# Side-chain edits in a minibinder against an Acinetobacter tetracycline repressor-like protein

The site on this Acinetobacter tetracycline repressor-like C-terminal domain-containing protein posed a problem of mixed chemistry. Aliphatic and aromatic side chains lay among polar ones, across helices and an N-terminal loop, so a binder had to cover oily surface while accommodating hydrogen-bonding groups. All structures and changes in binding described here were computed, and none was checked by experiment.

Target sequence: MKKIDLTNFEGTADRLGEQVFKQLIAPMLDEMKSQNPDSAKLFAFSILWLGLASYANQFEPEGAKKSINFTVDKFMSAFDEFNKRPS

Starting 94-residue binder: ESFGMRIVKRLAKKGLSDETLFKIADELADKIKNPIMKMGVEFVIKFLKDFLKTSKNKEAVIILIILLIGIAVSQLKNKEGYSEEELEKIVDSQ

Modelled complex:
């Protein structure tokens, strides 16, 4: 896996976002969870909030609501389906 | 390449201390008027300051605060009317 190098970025925006999450955010969450699980939840929430805010800023307010609500609905359907899987 | 990414690359090359990077981030966050973006940036700054004290991977914390500065300058430039020159002065003032 290519390590993040801020001085020499290459790649598409979606691949950079994946690298940042996998190489920085997720390991931070794991380390925080081992120290204090409540802090890990709050940090995860702060990252989620910033992502929502940044995404919403790219639309008019009603468009942002529609896009975010659609995305959350799709996510929750997938989440529900995963939790219904037989063991 | 976006202005935010140019700032990120510049800060990564400068090797600034964590104290200096957090001062830059705090000053930029203070200037954000959009309350939803301001809250998000401030929350992440707060958690990164605290986590830096106990993290075993301080380099990752430094990388993430630099990226957060890029997000903050992009908000100020693209949505709140700041010029690149104004933002560069803030970044370079610390």
């Amino acid at each position: 896996m290519k390590k993040i190098d801020l001085t020499n970025f290459e790649g598409t925006a979606d691949r950079l976002g994946e690298q940042v999450f996998k190489q920085l955010i997720a390991p931070m969450l794991d380390e925080m969870k081992s120290q204090n699980p409540d802090s890990a939840k709050l940090f995860a929430f702060s990252i989620l909030w910033l992502g929502l805010a940044s995404y919403a800023n790219q639309f008019e307010p009603e468009g942002a609501k529609k896009s975010i609500n659609f995305t959350v609905d799709k996510f929750m359907s997938a989440f529900d389906e995963f939790n219904k899987r037989p063991s | 390449e976006s202005f935010g990414m140019r700032i990120v690359k510049r800060l990564a090359k400068k090797g600034l201390s964590d104290e200096t990077l957090f001062k830059i981030a705090d000053e930029l966050a203070d200037k954000i008027k959009n309350p939803i973006m301001k809250m998000g940036v401030e929350f992440v700054i707060k958690f990164l300051k605290d986590f830096l004290k106990t993290s075993k991977n301080k380099e990752a914390v430094i990388i993430l605060i630099i990226l957060l500065i890029g997000i903050a300058v992009s908000q100020l430039k693209n949505k709140e009317g700041y010029s690149e020159e104004e933002l560069e002065k803030i970044v370079d003032s610390q």

Edits refer to binder positions, and target residues are labeled as such. Each variant was compared with the parent sequence, the best design up to that point.

## The target's N-terminal loop and the binder helices facing it

The first variant combined K to E at position 9, I to P at position 66 and L to I at position 67. In helix 1, K9 only grazed the target loop; in helix 4, I66 touched target L6, and L67 met target L6, F9 and V20. The combination was predicted to impair binding severely, and no reliable complex emerged. Proline may have disrupted helix 4, although its effect was not isolated.

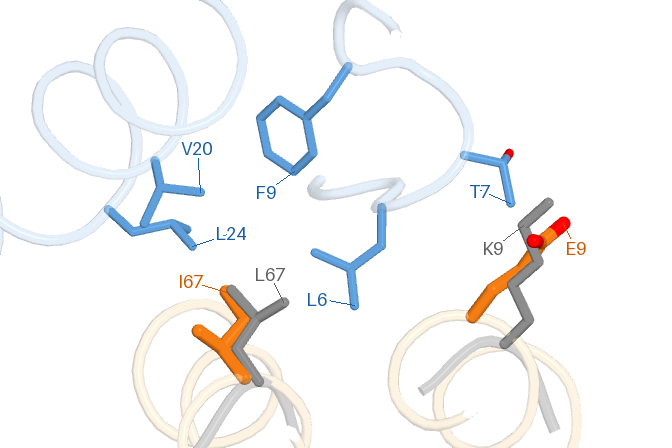
L to I at position 67 and K to E at position 9 near target L6, F9 and V20, with old side chains gray, new ones orange and target residues blue. Only one of the repeated predictions is pictured each time, with dashes for its possible hydrogen bonds; the text goes by what most predictions agree on, which may be fewer bonds.

M to I at position 5, K to L at position 13 and N to G at position 57 came next. M5 had rested on target F9 and K13 on target T7, while loop residue N57 brushed target E31. This variant was predicted to bind worse. I5 and L13 kept their partners, but G57 had none, and contacts from L48 to target F43 and from the K56 backbone to target E31 disappeared. Glycine may have loosened the loop.

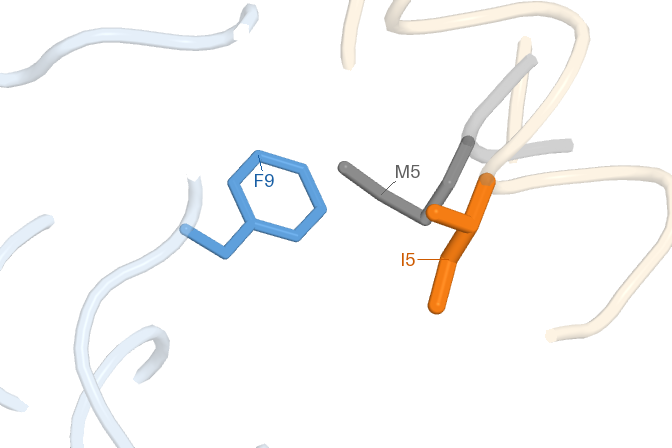
M to I at position 5, beside target F9.

## Helix 3 and the following loop

In helix 3, I to F at position 36 accompanied G to F at position 40. I36 had contacted target W49 and A53, its backbone hydrogen-bonding to the tryptophan, and G40 lay just off target W49 and L50. The pair was computed to be strongly unfavorable. The binder could not be placed with confidence, perhaps because the rings needed more room than was available.

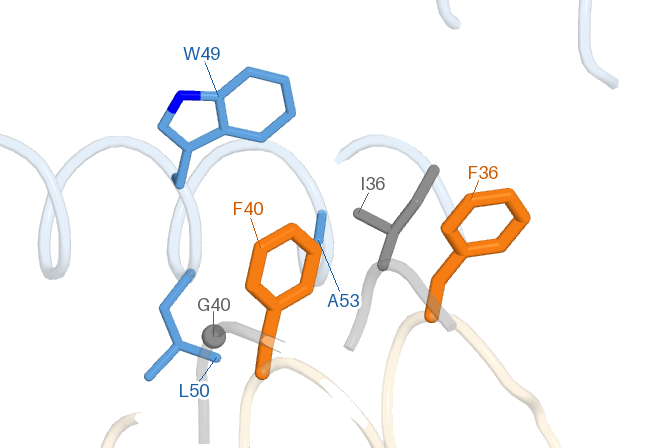
G to F at position 40 and I to F at position 36, with target W49, L50 and A53.

F to L at position 51 replaced a ring that spanned target M28, E31 and M32. The edit was predicted to impair binding. Leucine retained the methionines but lost E31, and hydrogen bonds from T54 to target Q35 vanished. The broad ring probably helped seat this end of helix 3.

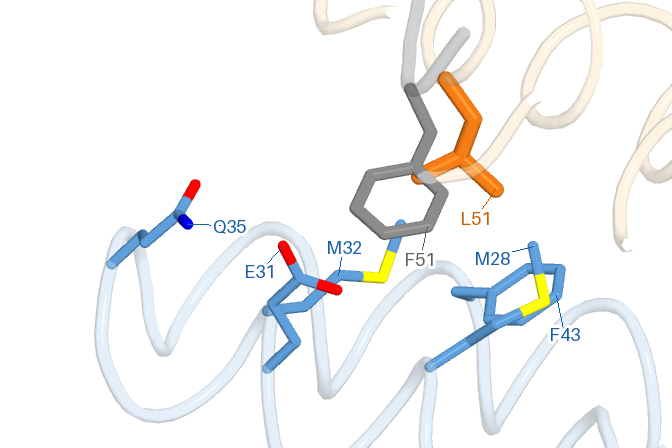
F to L at position 51, among target M28, E31 and M32.

N to L at position 57 put an apolar side chain where asparagine had skimmed target E31. Predicted binding was essentially unchanged. L57 lay against target P27, M28 and E31, a gain possibly offset by the loss of the backbone hydrogen bond from T54 to target Q35.

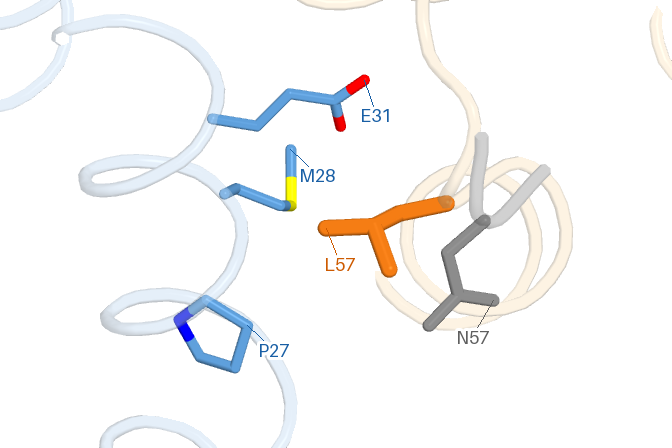
N to L at position 57, near target P27, M28 and E31.

## Contacts around target L6, F43 and L50

Another variant joined A to E at position 12, K to R at position 13 and M to A at position 37. A12 and K13 had touched target L6 and T7, respectively, and M37 had covered target L50, A53 and S54. It was predicted to bind far worse, with no dependable binding geometry. Either a charge beside target L6 or the loss of methionine's apolar surface could have been responsible.

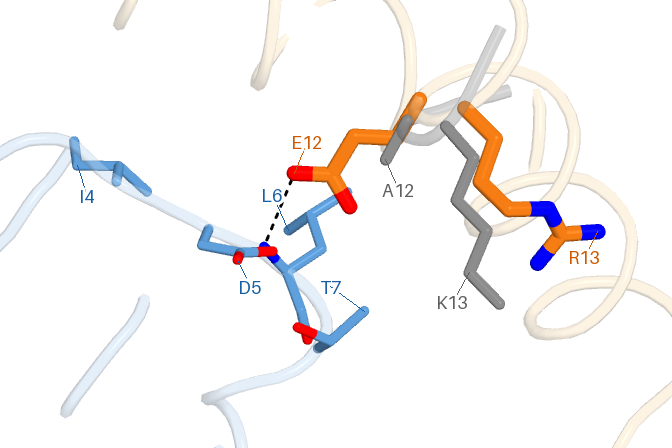
A to E at position 12 and K to R at position 13, beside target L6 and T7.

L to W at position 48 enlarged a helix 3 residue that touched target M28 and F43. This was computed to be unfavorable. Tryptophan kept only F43, and M5 lost target F9, suggesting that the bulky indole shifted the binder.

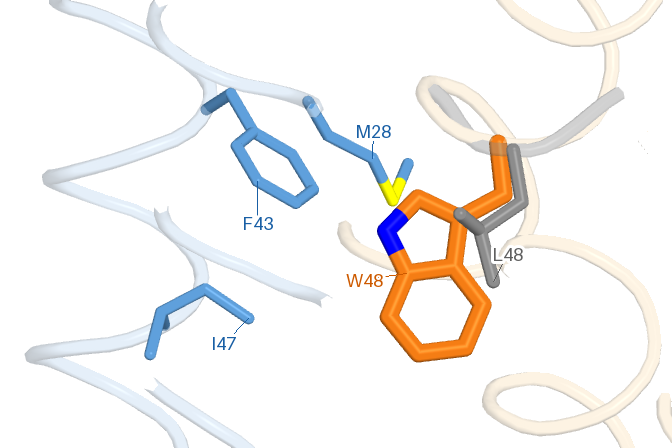
L to W at position 48, with target M28, F43 and I47.

G to I at position 40 added a branched side chain where glycine had little contact with target W49 and L50. The edit alone was predicted to impair binding greatly, leaving the complex undefined. As with the earlier phenylalanine, crowding was the likely cause: glycine's small size may have let the helices approach closely.

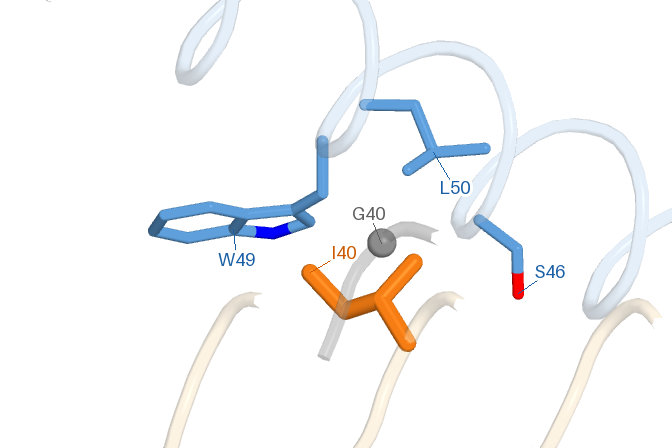
G to I at position 40, facing target S46, W49 and L50.

M to Y at position 37, F to Y at position 51 and T to H at position 54 were made together. M37 had lain over target L50, A53 and S54, F51 over target M28, E31 and M32, and T54 had hydrogen-bonded to target Q35. The variant was predicted to bind worse. Y37 and Y51 formed hydrogen bonds to target S54 and E31, respectively, but Y37 left target L50, and H54 exchanged the Q35 bonds for contact with target M32. The new polar contacts apparently did not repay the losses.

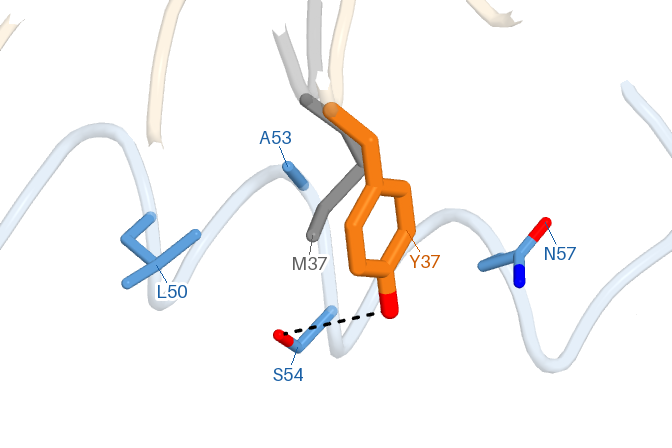
M to Y at position 37, near target L50, A53, S54 and N57.

F to T at position 43 was paired with K to T at position 79. Binder F43 had rested on target S46, and K79, in helix 4, had touched target N57 and hydrogen-bonded to its backbone. The pair was computed to be roughly neutral. T43 still met S46, whereas T79 made no lasting contact, so neither the ring nor the lysine's bond seemed essential.

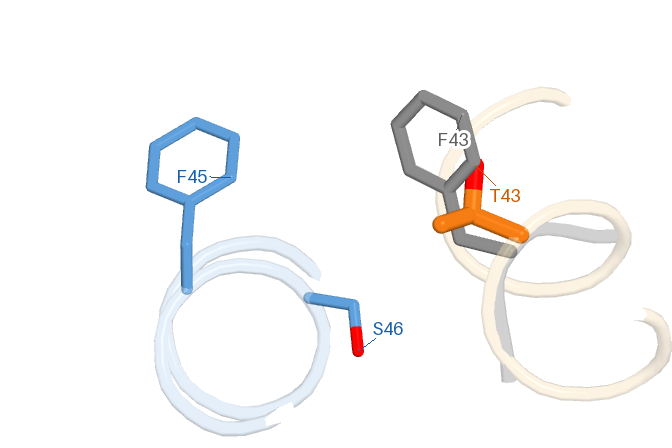
F to T at position 43, beside target F45 and S46.

## Apolar patches along helices 1, 3 and 4

L to Q at position 67 introduced an amide where leucine had nestled among target L6, F9 and V20. It was computed to be highly unfavorable, and no trustworthy complex was obtained. This apolar cluster probably offered the amide little compensation for shedding water.

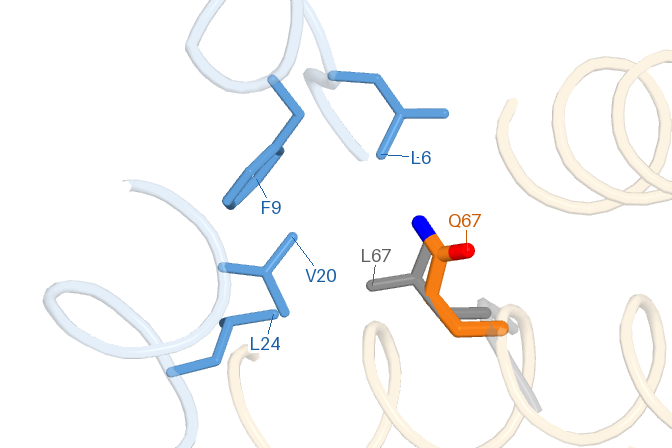
L to Q at position 67, among target L6, F9, V20 and L24.

L to F at position 48, K to R at position 56 and E to M at position 59 formed the next variant. L48 had touched target M28 and F43, the K56 backbone had bonded to target E31, and E59 had grazed target K3. Together they were predicted to impair binding. F48 and R56 preserved their contacts, and M59 reached target I4. A12 also gained a backbone bond to I4, but M5, V8 and K13 lost the target loop, suggesting a costly rearrangement there.

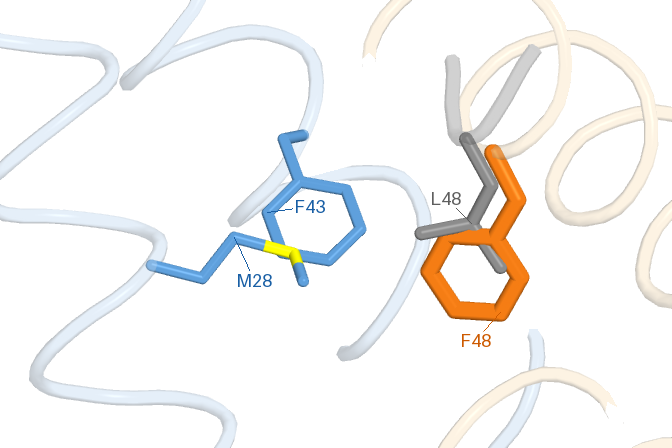
L to F at position 48, with target M28 and F43.

A to L at position 12 was combined with N to Q at position 57 and E to R at position 59. A12 had touched target L6, while binder N57 and E59 only skirted target E31 and K3, respectively. The design was predicted to bind worse. L12 kept L6, Q57 remained marginal and R59 met K3, but M5 and V8 lost target F9 and L6. The larger residue at position 12 may have displaced its helix 1 neighbors.

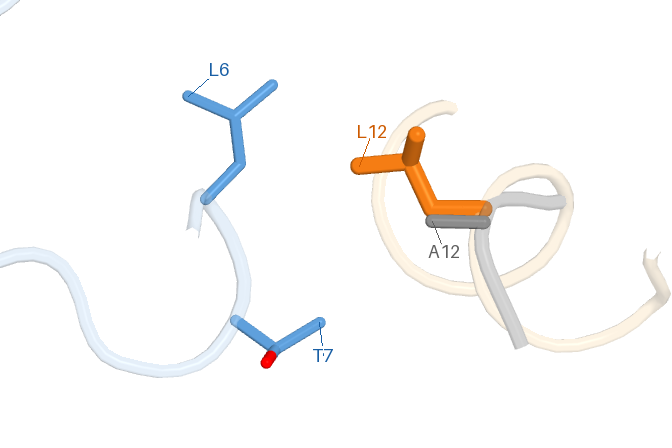
A to L at position 12, beside target L6 and T7.

F to M at position 43 replaced the ring on target S46 with a flexible chain. This edit was predicted to improve binding and entered the parent sequence. M43 touched target F45 and W49 as well as S46. Methionine probably reached aromatic surface that rigid phenylalanine and short threonine had both missed.

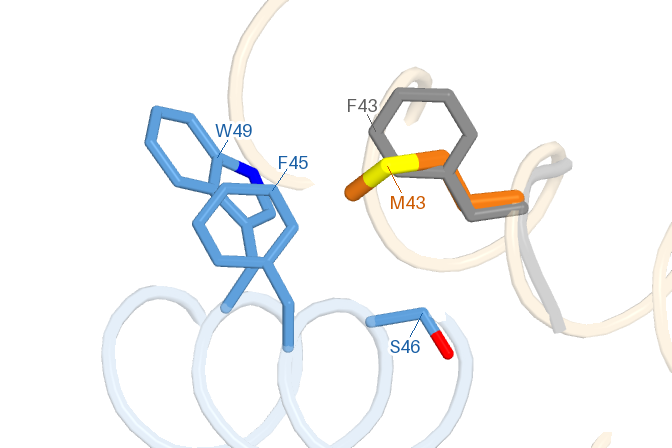
F to M at position 43, with target F45, S46 and W49.

L to R at position 48 came with K to L at position 79. In the new parent sequence, L48 touched target F43, and K79 still hydrogen-bonded to target N57. The variant was predicted to bind much worse. R48 found no stable partner, L79 touched N57 without the bond, and helix 1 contacts shifted toward target I4. Since losing that bond had been tolerated earlier, a charge facing apolar surface was the likelier cause.

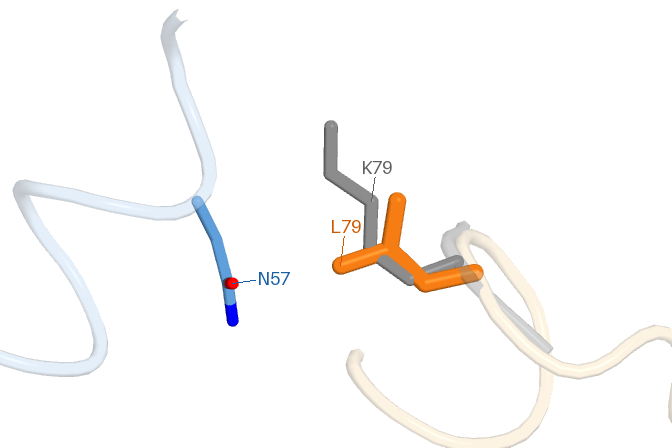
K to L at position 79, beside target N57.

## The surface from target P27 to W49

F to L at position 51 was repeated alongside M43, again removing the ring over target M28, E31 and M32. It was computed to be unfavorable. Leucine gained target F43 but lost E31, and the bonds from T54 to target Q35 again disappeared, supporting a role for the ring in positioning the helix.

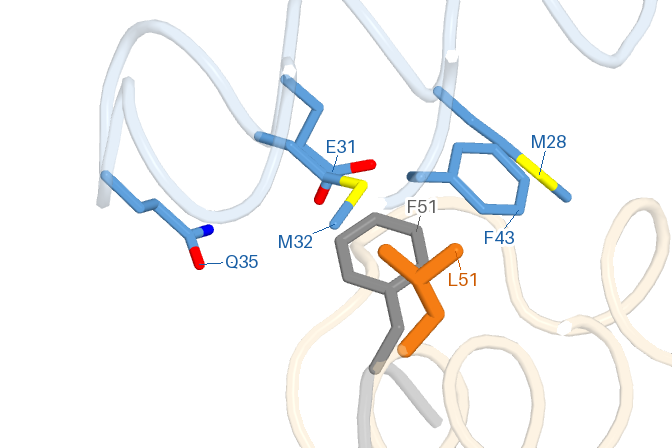
F to L at position 51, with target M28, E31, M32 and F43.

K to A at position 56 shortened a loop residue whose backbone hydrogen-bonded to target E31. The edit was predicted to leave binding about the same. Alanine kept the bond, which did not require the lysine side chain.

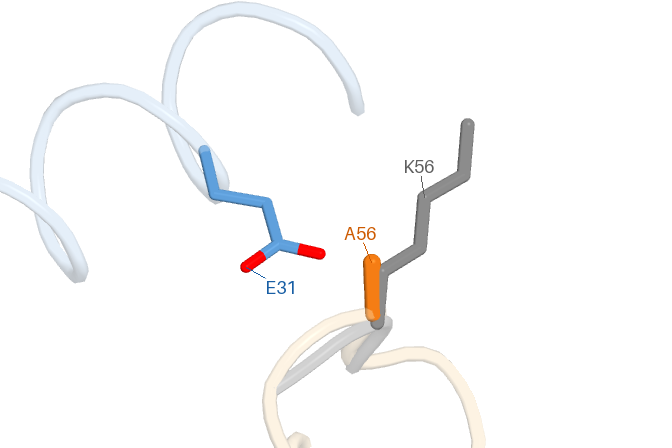
K to A at position 56, near target E31.

I to L at position 36, S to R at position 55 and N to L at position 57 were introduced together. I36 had contacted target W49 and A53, S55 had hydrogen-bonded to target E31, and binder N57 had brushed that glutamate. The variant was predicted to bind better and became the parent sequence. L36 kept W49 and its backbone bond, R55 had no persistent partner, and L57 covered target P27 and M28. K56 formed a salt bridge with E31, and L48 traded target F43 for M28, while T54 released target Q35. Because L57 alone had been neutral in the starting design, the gain may have depended on the combination.

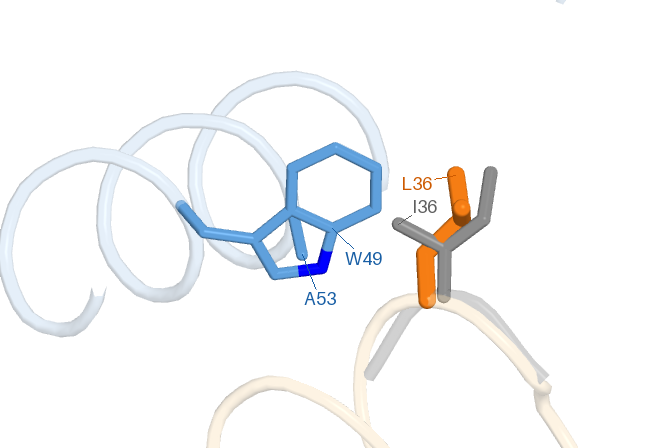
I to L at position 36, beside target W49 and A53.

F to A at position 47 was joined by I to L at position 63. F47 had touched target L42, F43 and S46, and I63 target L6 and L24. The pair was computed to be favorable and was retained. A47 touched only target F43, and L63 kept the same partners. These contacts did not explain the gain, although removing the ring might have relieved crowding.

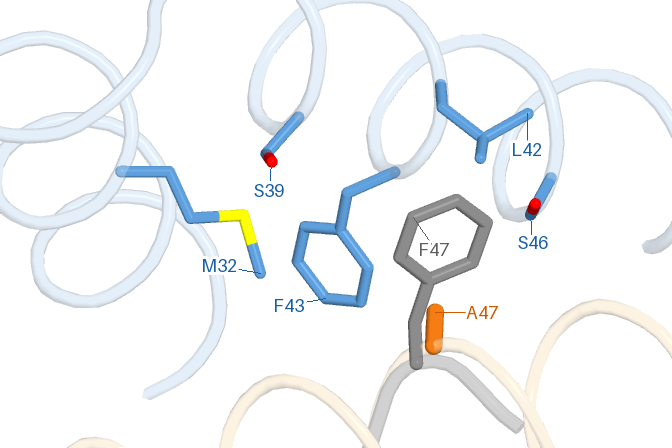
F to A at position 47, near target L42, F43 and S46.

## The interface as a whole

The best design carried L36, M43, A47, R55, L57 and L63. It had a confidently modeled interface and was predicted to bind far better than the starting binder.

Final sequence: ESFGMRIVKRLAKKGLSDETLFKIADELADKIKNPLMKMGVEMVIKALKDFLKTRKLKEAVILLIILLIGIAVSQLKNKEGYSEEELEKIVDSQ

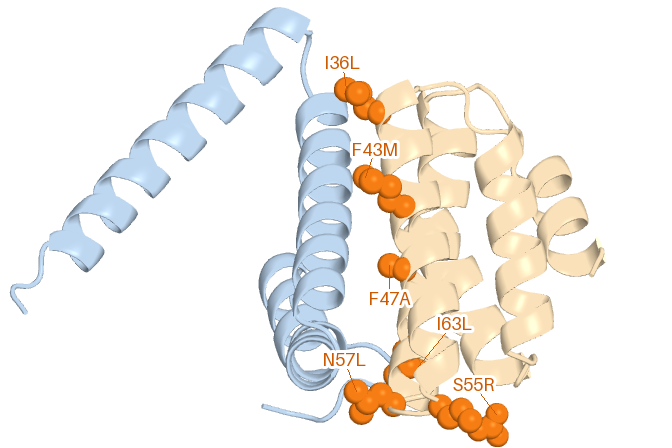
The final complex, with the target pale blue, the binder pale orange and side chains that differ from the start as orange spheres.

The predictions favored a largely apolar interface with closely matched side-chain sizes. The clearest preferences were for glycine at binder position 40, flexible methionine at 43 against target F45, S46 and W49, leucine at 48 and phenylalanine at 51 near target M28, and leucine at 67 beside target L6 and V20. Leucines at 36, 57 and 63, alanine at 47 and arginine at 55 were favorable only as parts of combined edits. A12 and M37 appeared worth keeping, though neither was changed alone.

The predictions argued against bulky residues at position 40, tryptophan or probably a charge at 48, leucine at 51, a polar amide at 67 and probably proline within helix 4. Peripheral hydrogen bonds to target Q35 and N57 could be lost in some variants without an overall predicted penalty, and added contacts did not by themselves mean better predicted binding.